A minibinder against an LprI-like domain protein

The starting design is a 64-residue minibinder whose two helices lie against a largely helical face of its target, a lysozyme inhibitor LprI-like N-terminal domain-containing protein from Pseudomonadota. All structures and effects on binding described here come from computation, not experiment.

Target sequence: MTKLFALVPPLVLLTLSAADPARAASFACDKAGTPDETAICAHLPLNDMDVEMATRFAILKDVLPMGGQTKLRDDQETWLKERHACGADLACLRGLYETRLKVLRGVLAEFAKQGPQ

Starting binder sequence: SSLEEMVRNFISDLRIVFRALIKNSNNKKSYRFYLKILYIIIKEFFKVIKKRLAYKIEQLKKKQ

This is the structural model for those sequences.
């Protein structure tokens, strides 16, 4: 009885982790279904860049006006197709994340500089 | 190292917005604009820290 209870909590924790609220391009690693997703989950530096990218996407979605939000989503969809095309190529994935993070950091900085619309 | 870089980058974002808030403190519309942006950045970054801390704790438990 006690050992059965010990097995259930880890399984519940894994399923809860699968519903990660950071949703931009991020995904639960227990649901990784493509080579690019598998590679990101297996390599901590890529995982960290994916978490930052998803966080910056969420921030921008909340602060940008509707037109900027539409462009943000459209650009993200295009970028995700590019990430998928990298497959498990770590250099391809690293370069894509580095470029995307530079863009997203720049969008926030420029938006703050412009002031209220 | 990646976490440290992420923290450094978000602190840089906070600094940019905070300077803009101070520079525009006499304009009520601008003040509210930058204060909202600060709140959103802090809120979202706190979520990231919570997730990364929970992940780190879970990894330490597996090593035991």
């Amino acid at each position: 009885m006690t050992k059965l209870f010990a097995l259930v909590p880890p399984l519940v924790l894994l399923t809860l982790s699968a519903a990660d609220p950071a949703r931009a391009a991020s995904f639960a690693c227990d649901k990784a279904g493509t080579p690019d997703e598998t590679a990101i989950c297996a390599h901590l530096p890529l995982n960290d860049m994916d978490v930052e990218m998803a966080t910056r996407f969420a921030i921008l979605k909340d602060v940008l006006p509707m037109g900027g939000q539409t462009k943000l989503r459209d650009d993200q969809e295009t970028w995700l197709k590019e990430r998928h095309a990298c497959g498990a190529d770590l250099a391809c994935l690293r370069g894509l994340y580095e470029t995307r993070l530079k863009v997203l950091r720049g969008v926030l900085a420029e938006f703050a500089k412009q002031g209220p619309q | 190292s990646s976490l440290e870089e992420m923290v450094r980058n978000f602190i840089s974002d906070l600094r940019i917005v905070f300077r803009a808030l101070i520079k525009n403190s006499n304009n009520k519309k601008s003040y509210r604009f930058y204060l909202k942006i600060l709140y959103i950045i802090i809120k979202e970054f706190f979520k990231v820290i919570k997730k990364r801390l929970a992940y780190k704790i879970e990894q330490l438990k597996k090593k035991q």

On binder helix 1, Asp13 forms a salt bridge with target Arg56. On helix 2, Phe33, Ile37, Ile40 and Ile41 cover a nonpolar stretch that includes target Ile59, Val63, Phe111 and Pro116. Binder Tyr34 hydrogen-bonds to the backbone of target Ala112, and binder Arg52 pairs with target Asp48. Every mutation is in the binder and is made on the reference, the best design so far, initially the starting design.

Design 1. Ile37Leu with Ile40Val gives higher predicted affinity. On helix 2, Leu37 keeps the contact with target Val63 and trades Phe111 for Ala112, while the smaller Val40 still meets target Ile59 and Asp62. Both positions stay nonpolar, so a better fit is the likely gain, though neither mutation can be credited alone. This becomes the reference.

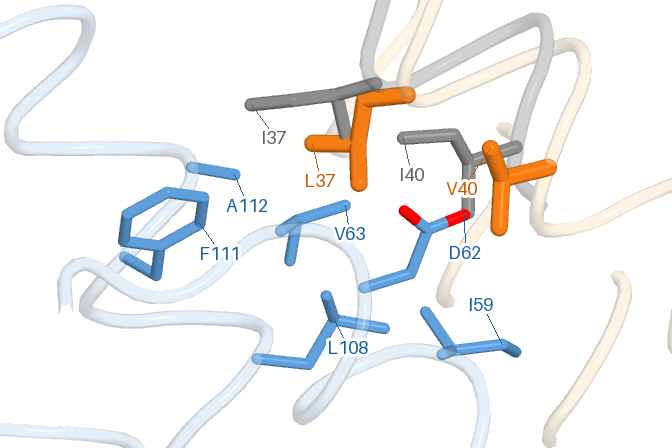
Ile37Leu and Ile40Val near target Ile59, Val63 and Ala112, with old side chains gray, new ones orange and target residues blue. These views use one predicted model apiece and draw its polar contacts as dashes; the text counts only contacts that most of the models share.

Design 2. With Asn9Lys and Arg52Asn, predicted affinity is about the same. Lys9 on helix 1 keeps the contact with target Arg105 but brings a like charge close to it. Asn52 on helix 2 gives up target Leu44 and the salt bridge to Asp48. The contacts do not explain why this costs so little. Neither mutation is kept.

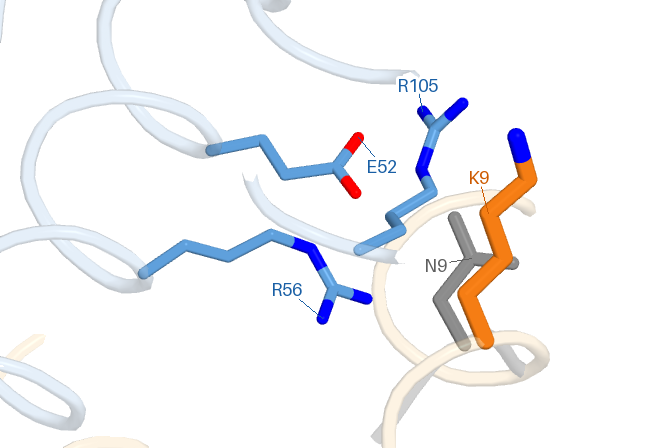
Asn9Lys beside target Glu52, Arg56 and Arg105, with the old binder overlaid on the new pose.

Design 3. Asn9Arg and Leu37Lys leave predicted affinity far lower. No reliable binding arrangement emerges, so the new contacts are unknown. Lysine would put a charge where leucine meets nonpolar target Val63 and Ala112, a plausible cause, although Arg9 might also clash electrostatically with target Arg105. The reference stands.

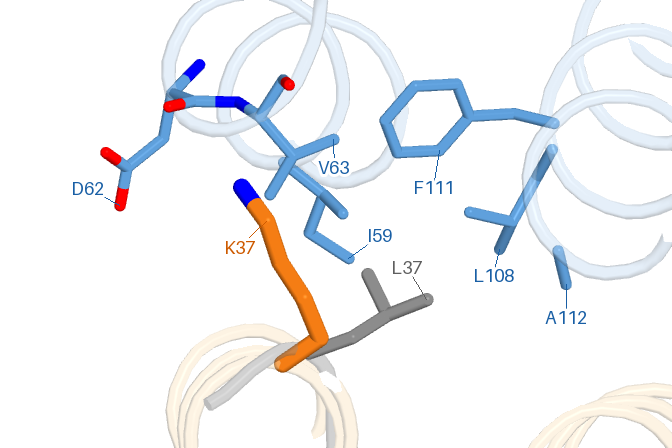
Leu37Lys near target Val63, Phe111 and Ala112, overlaid on the earlier pose.

Design 4. Predicted affinity is lower for Asn9Arg with Val40Ile. Arg9 lies against target Arg105, charge beside like charge. Ile40 touches the same target residues as valine, but binder Glu44 now sits near target Asp62, as in the starting design. Either repulsion could contribute, and both mutations are dropped.

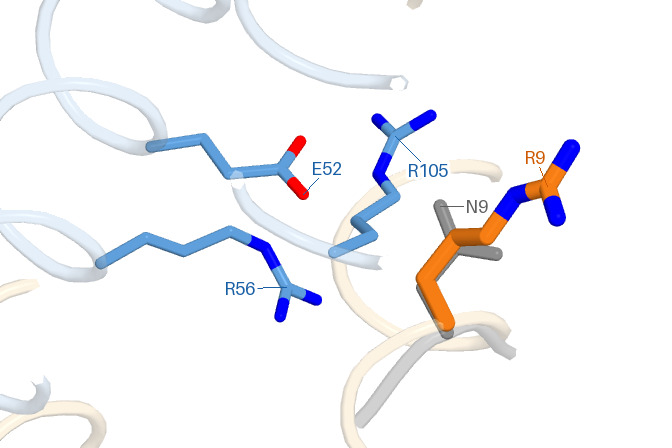
Asn9Arg among target Glu52, Arg56 and Arg105, with the old binder overlaid on the new pose.

Design 5. Leu3Met, Asp13Asn, Leu37Lys and Ile41Val together give far lower predicted affinity. The binder cannot be placed with confidence. Position 3 only grazed the target, but Asn13 removes the charge that paired with target Arg56, and Val41 shortens a side chain resting on target Ile59. Lys37, shared with design 3, is again a suspect. None is retained.

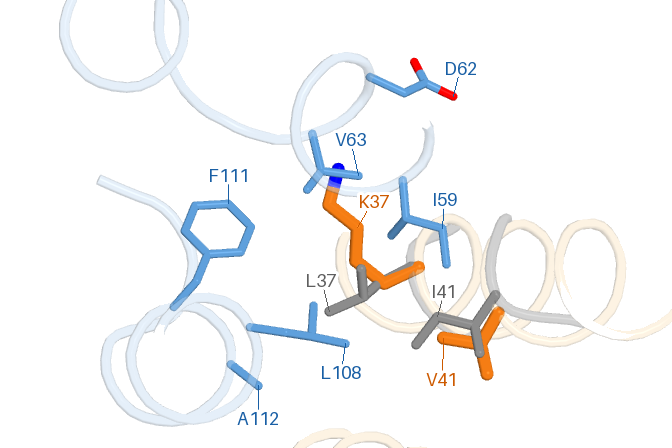
Leu37Lys and Ile41Val near target Ile59, Val63 and Leu108, overlaid on the earlier pose.

Design 6. Lys29Leu with Val40His lowers predicted affinity. Leu29, on helix 2, touches target Pro116 as lysine did. His40 leaves target Ile59 for Val63 while staying by Asp62, and binder Glu44 again approaches that aspartate. This echo of design 4 suggests that residues larger than valine fit position 40 less well. The reference is unchanged.

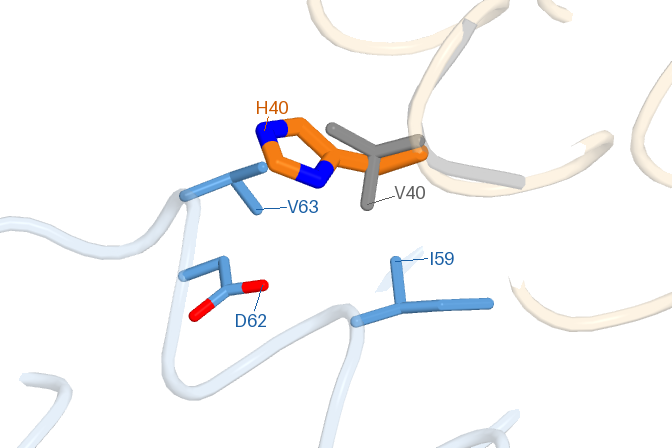
Val40His beside target Ile59, Asp62 and Val63, with the old binder overlaid on the new pose.

Design 7. For Met6Glu, Ala20Pro, Tyr34Glu and Glu44Tyr, predicted affinity is far lower. The modelled complex is too uncertain to read. Glu6 would face acidic target Asp48 and Glu52, Pro20 could distort helix 1, Glu34 removes the ring bonded to the backbone of target Ala112 and Gly115, and Tyr44 adds bulk by target Ile59. These liabilities cannot be separated, and all four mutations are discarded.

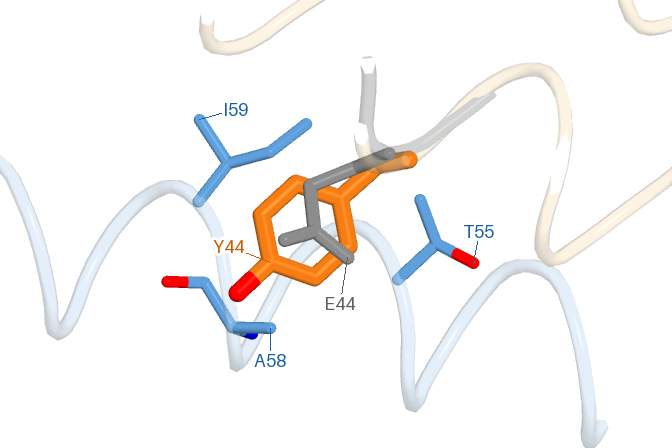
Glu44Tyr near target Thr55, Ala58 and Ile59, overlaid on the earlier pose.

Design 8. Asp13Asn, Phe33His, Tyr34Pro and Leu37Asp yield far lower predicted affinity. No dependable pose is found. The set neutralizes the partner of target Arg56, puts proline into helix 2, and offers polar side chains to the nonpolar surface around target Val63 and Phe111. Any of these could be responsible, and none is kept.

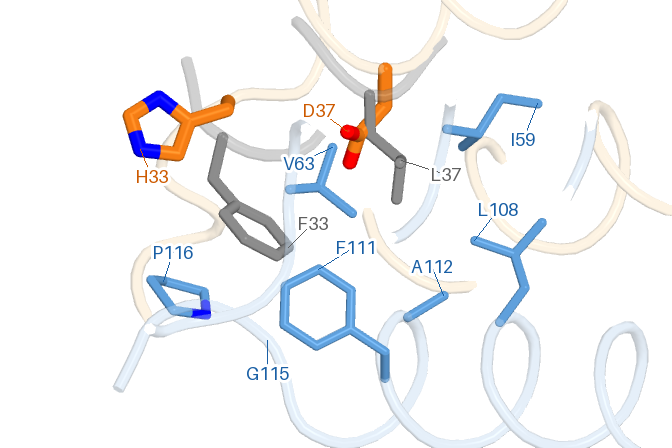
Leu37Asp and Phe33His near target Val63, Phe111 and Pro116, overlaid on the earlier pose.

Design 9. With Phe33Leu alone, predicted affinity is far lower. The binder no longer docks convincingly. Phenylalanine lay against target Phe111, Gly115 and Pro116, and since leucine is also hydrophobic, the site appears to need the ring's broad, flat shape. Phe33 stays.

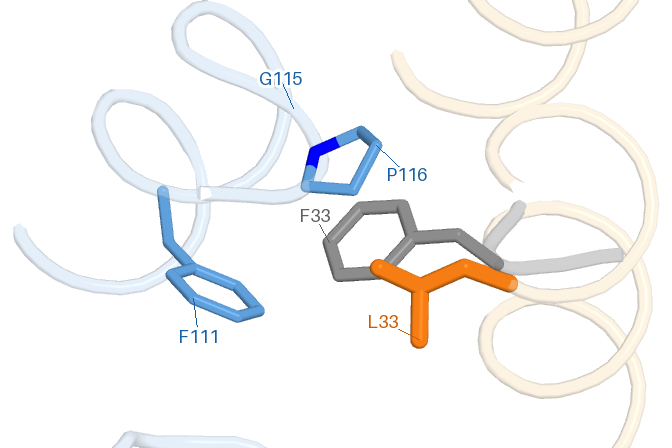
Phe33Leu near target Phe111, Gly115 and Pro116, overlaid on the earlier pose.

Design 10. Asn9Arg paired with Lys56Arg gives higher predicted affinity. Arg9 still lies by target Arg105, and position 56 on helix 2 has no lasting contact before or after. Elsewhere, binder Phe10 gains target Ile59, and binder Arg52 shifts its packing from target Leu44 and Asp48 to Val51 while hydrogen-bonding to Asn47. The benefit may be indirect, and it suggests that Arg9 alone does not explain designs 3 and 4. This is the new reference.

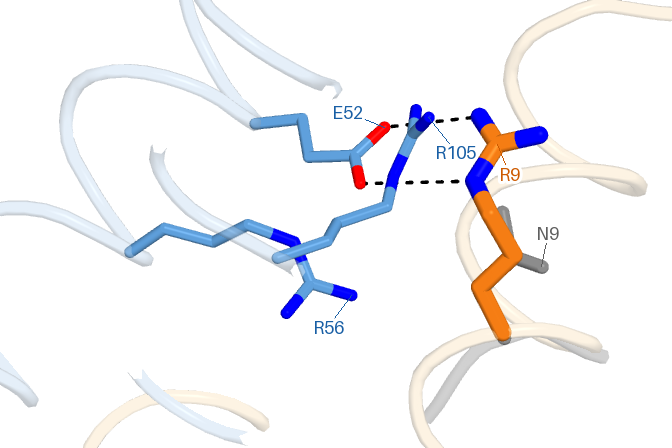
Asn9Arg near target Glu52, Arg56 and Arg105, with the old binder overlaid on the new pose.

Design 11. Leu3Ala, Phe10Met, Lys50Arg and Lys51Arg lower predicted affinity. Phe10 on helix 1 rested on target Thr55, Arg56 and Ile59, whereas Met10 only brushes the first two. Positions 3, 50 and 51 make little or no contact. The binder shifts, and its Arg52 loses the hydrogen bond to target Asn47. Loss of the ring is a likely but unisolated cause, and the reference holds.

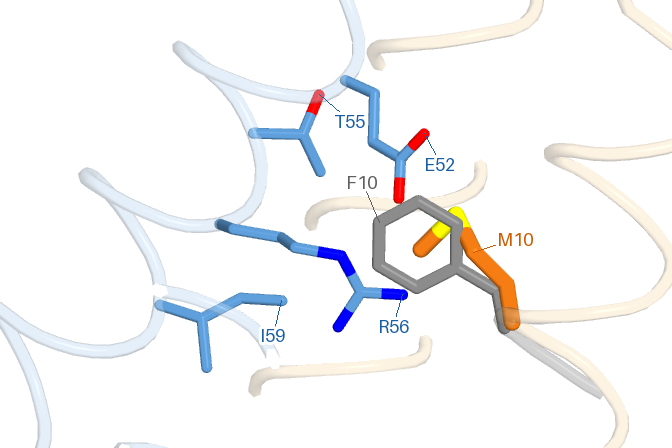
Phe10Met beside target Glu52, Thr55, Arg56 and Ile59.

Design 12. Leu3Ile leaves predicted affinity essentially unchanged. Either side chain, at the start of helix 1, only skims target Asp48, so its branching probably matters little. Binder Arg52 loses touch with target Val51 at no evident cost. Leu3 is retained.

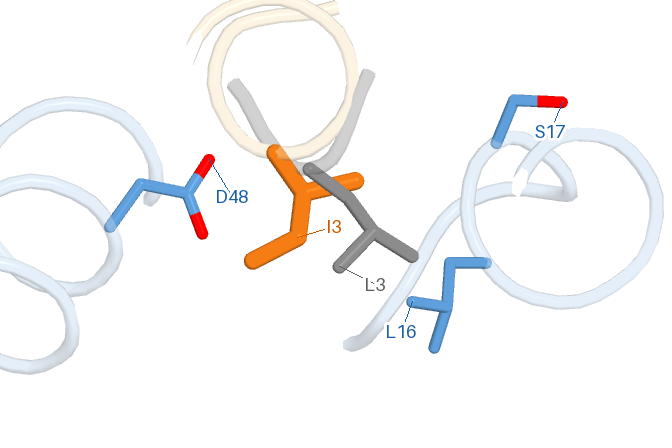
Leu3Ile near target Leu16, Ser17 and Asp48, with the old binder overlaid on the new pose.

Design 13. Predicted affinity is far lower with Phe10Trp, Phe33Tyr, Val48Leu and Tyr55Ala. The pose becomes unreliable. Trp10 and Leu48 add bulk where the binder meets target Thr55 and Val51, respectively, and Ala55 removes a ring from target Ala24. Tyr33 adds a hydroxyl at a position already shown to be sensitive. No single cause can be assigned, and the set is dropped.

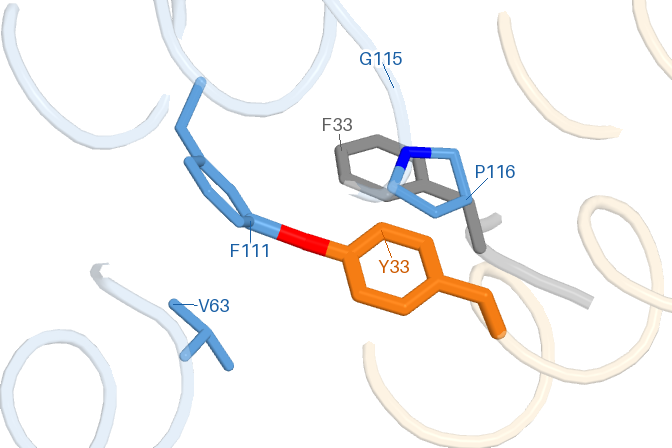
Phe33Tyr near target Val63, Phe111, Gly115 and Pro116.

Design 14. Ile16Met makes predicted affinity higher. In the reference, Ile16 on helix 1 has no persistent contact, while the longer, flexible methionine reaches target Ala109. Binder Ile41 gains target Leu108, Phe10 trades target Ile59 for Glu52, and Val48 leaves target Val51. Better nonpolar coverage around target Leu108 and Ala109 probably explains the gain. Met16 enters the reference.

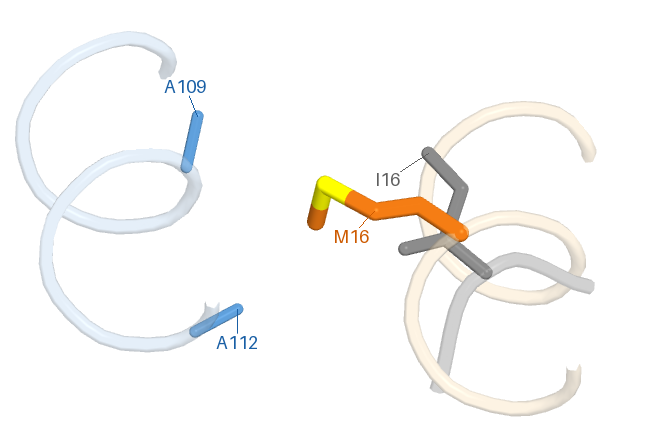
Ile16Met beside target Ala109 and Ala112.

Design 15. After Asn26Lys, predicted affinity is about level. This position lies in the loop between the binder's helices, and neither residue engages the target, so the added charge presumably has nothing to act on. The mutation is not carried forward.

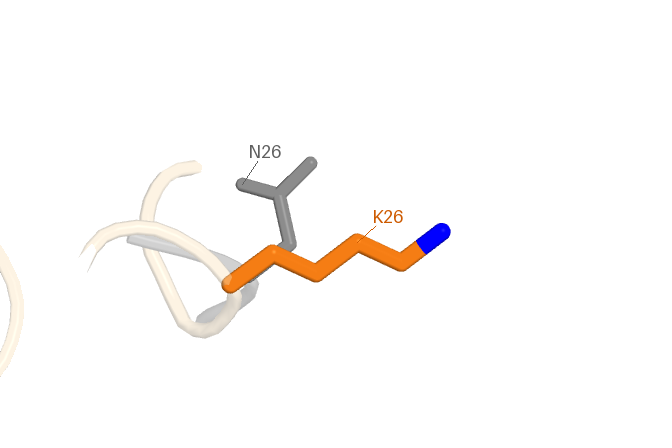
Asn26Lys, with no target residue close enough to be drawn.

Design 16. Ser12Glu, Ala20Lys, Ser30Lys and Lys51Gln give higher predicted affinity. On helix 1, Glu12 turns a glancing contact with target Arg105 into a salt bridge, and Lys20 reaches target Ala112. On helix 2, Lys30 keeps serine's contact with target Pro116. Gln51 replaces a positive charge near target Arg23, hydrogen-bonds to that residue's backbone and touches target Val51. Binder Arg52 also bonds to that backbone, in place of target Asn47. Better polar pairing plausibly helps, but credit is shared, and all four mutations enter the reference.

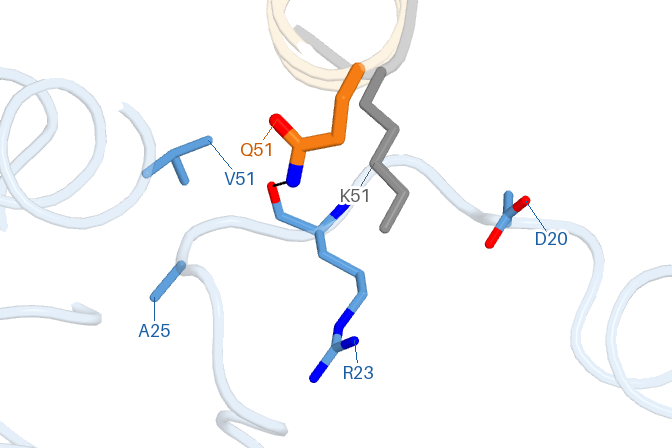
Lys51Gln near target Asp20, Arg23, Ala25 and Val51.

Design 17. Lys29Leu on its own has no appreciable effect on predicted affinity. Both side chains touch target Pro116, which apparently accepts either leucine or lysine's hydrocarbon stem. This points toward Val40His as the cause of the decline in design 6. Lys29 remains.

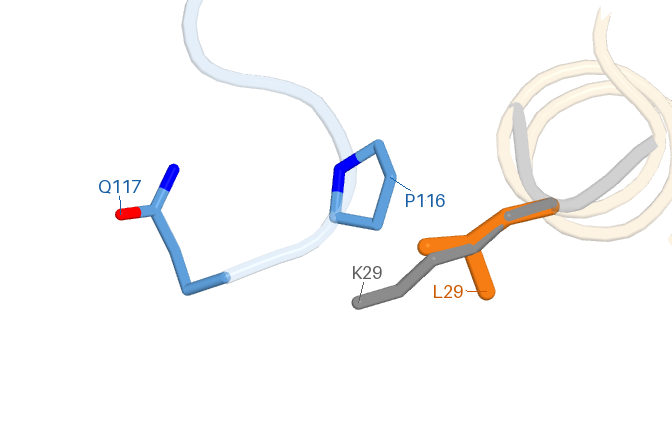
Lys29Leu beside target Pro116 and Gln117.

Design 18. With Arg52Ala and Arg56Gln, predicted affinity is lower. In the reference, both arginines form salt bridges with target Asp48, and Arg52 also bonds to the backbone of target Arg23 and Ala24. Ala52 merely grazes target Leu16, and Gln56 bonds to the backbone of target Thr15. The binder moves, breaking its Arg9 bridge to target Glu52 and its Glu12 bridge to target Arg105. Design 2 tolerated losing Arg52 while keeping Lys56, so removing both positive charges may be what matters. Neither mutation is kept.

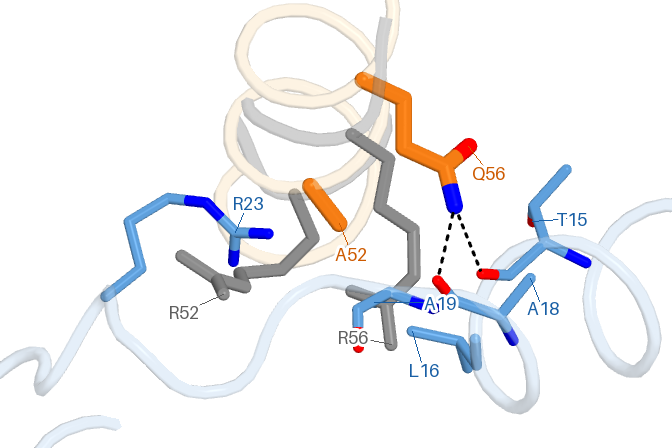
Arg52Ala and Arg56Gln near target Thr15, Leu16 and Arg23, with the old binder overlaid on the new pose.

Design 16 is the best overall, with a confidently modelled interface and far higher predicted affinity than the starting design. It carries Asn9Arg, Ser12Glu, Ile16Met, Ala20Lys, Ser30Lys, Ile37Leu, Ile40Val, Lys51Gln and Lys56Arg.

Final binder sequence: SSLEEMVRRFIEDLRMVFRKLIKNSNNKKKYRFYLKLLYVIIKEFFKVIKQRLAYRIEQLKKKQ

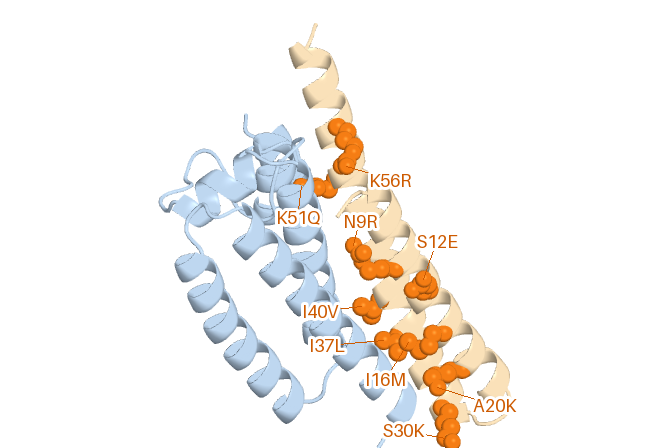
The final complex, with the target pale blue, the binder pale orange and side chains that differ from the start as orange spheres.

The predictions favor a nonpolar center on binder helix 2: Phe33 against target Phe111, Gly115 and Pro116, Tyr34 at target Ala112, and Leu37, a compact Val40 and Ile41 over target Ile59, Val63 and Leu108. From helix 1 they favor Met16 reaching target Ala109 or Ala112, and Phe10 by target Thr55. Phe33 and Met16 have the clearest support, because each was tested by a single mutation.

Around this center, the predictions favor complementary polar groups: acidic binder residues at 12 and 13 for target Arg105 and Arg56, binder Arg9 for target Glu52, binder Gln51 for the backbone of target Arg23, and positive charge at binder positions 52 and 56 for target Asp48. Binder positions 3, 26 and 29 tolerate the single changes tried. The predictions argue against replacing Phe33 and, on evidence from combined mutations, against charge at binder position 37, extra bulk at 40, proline within the helices and losing both positive charges beside target Asp48.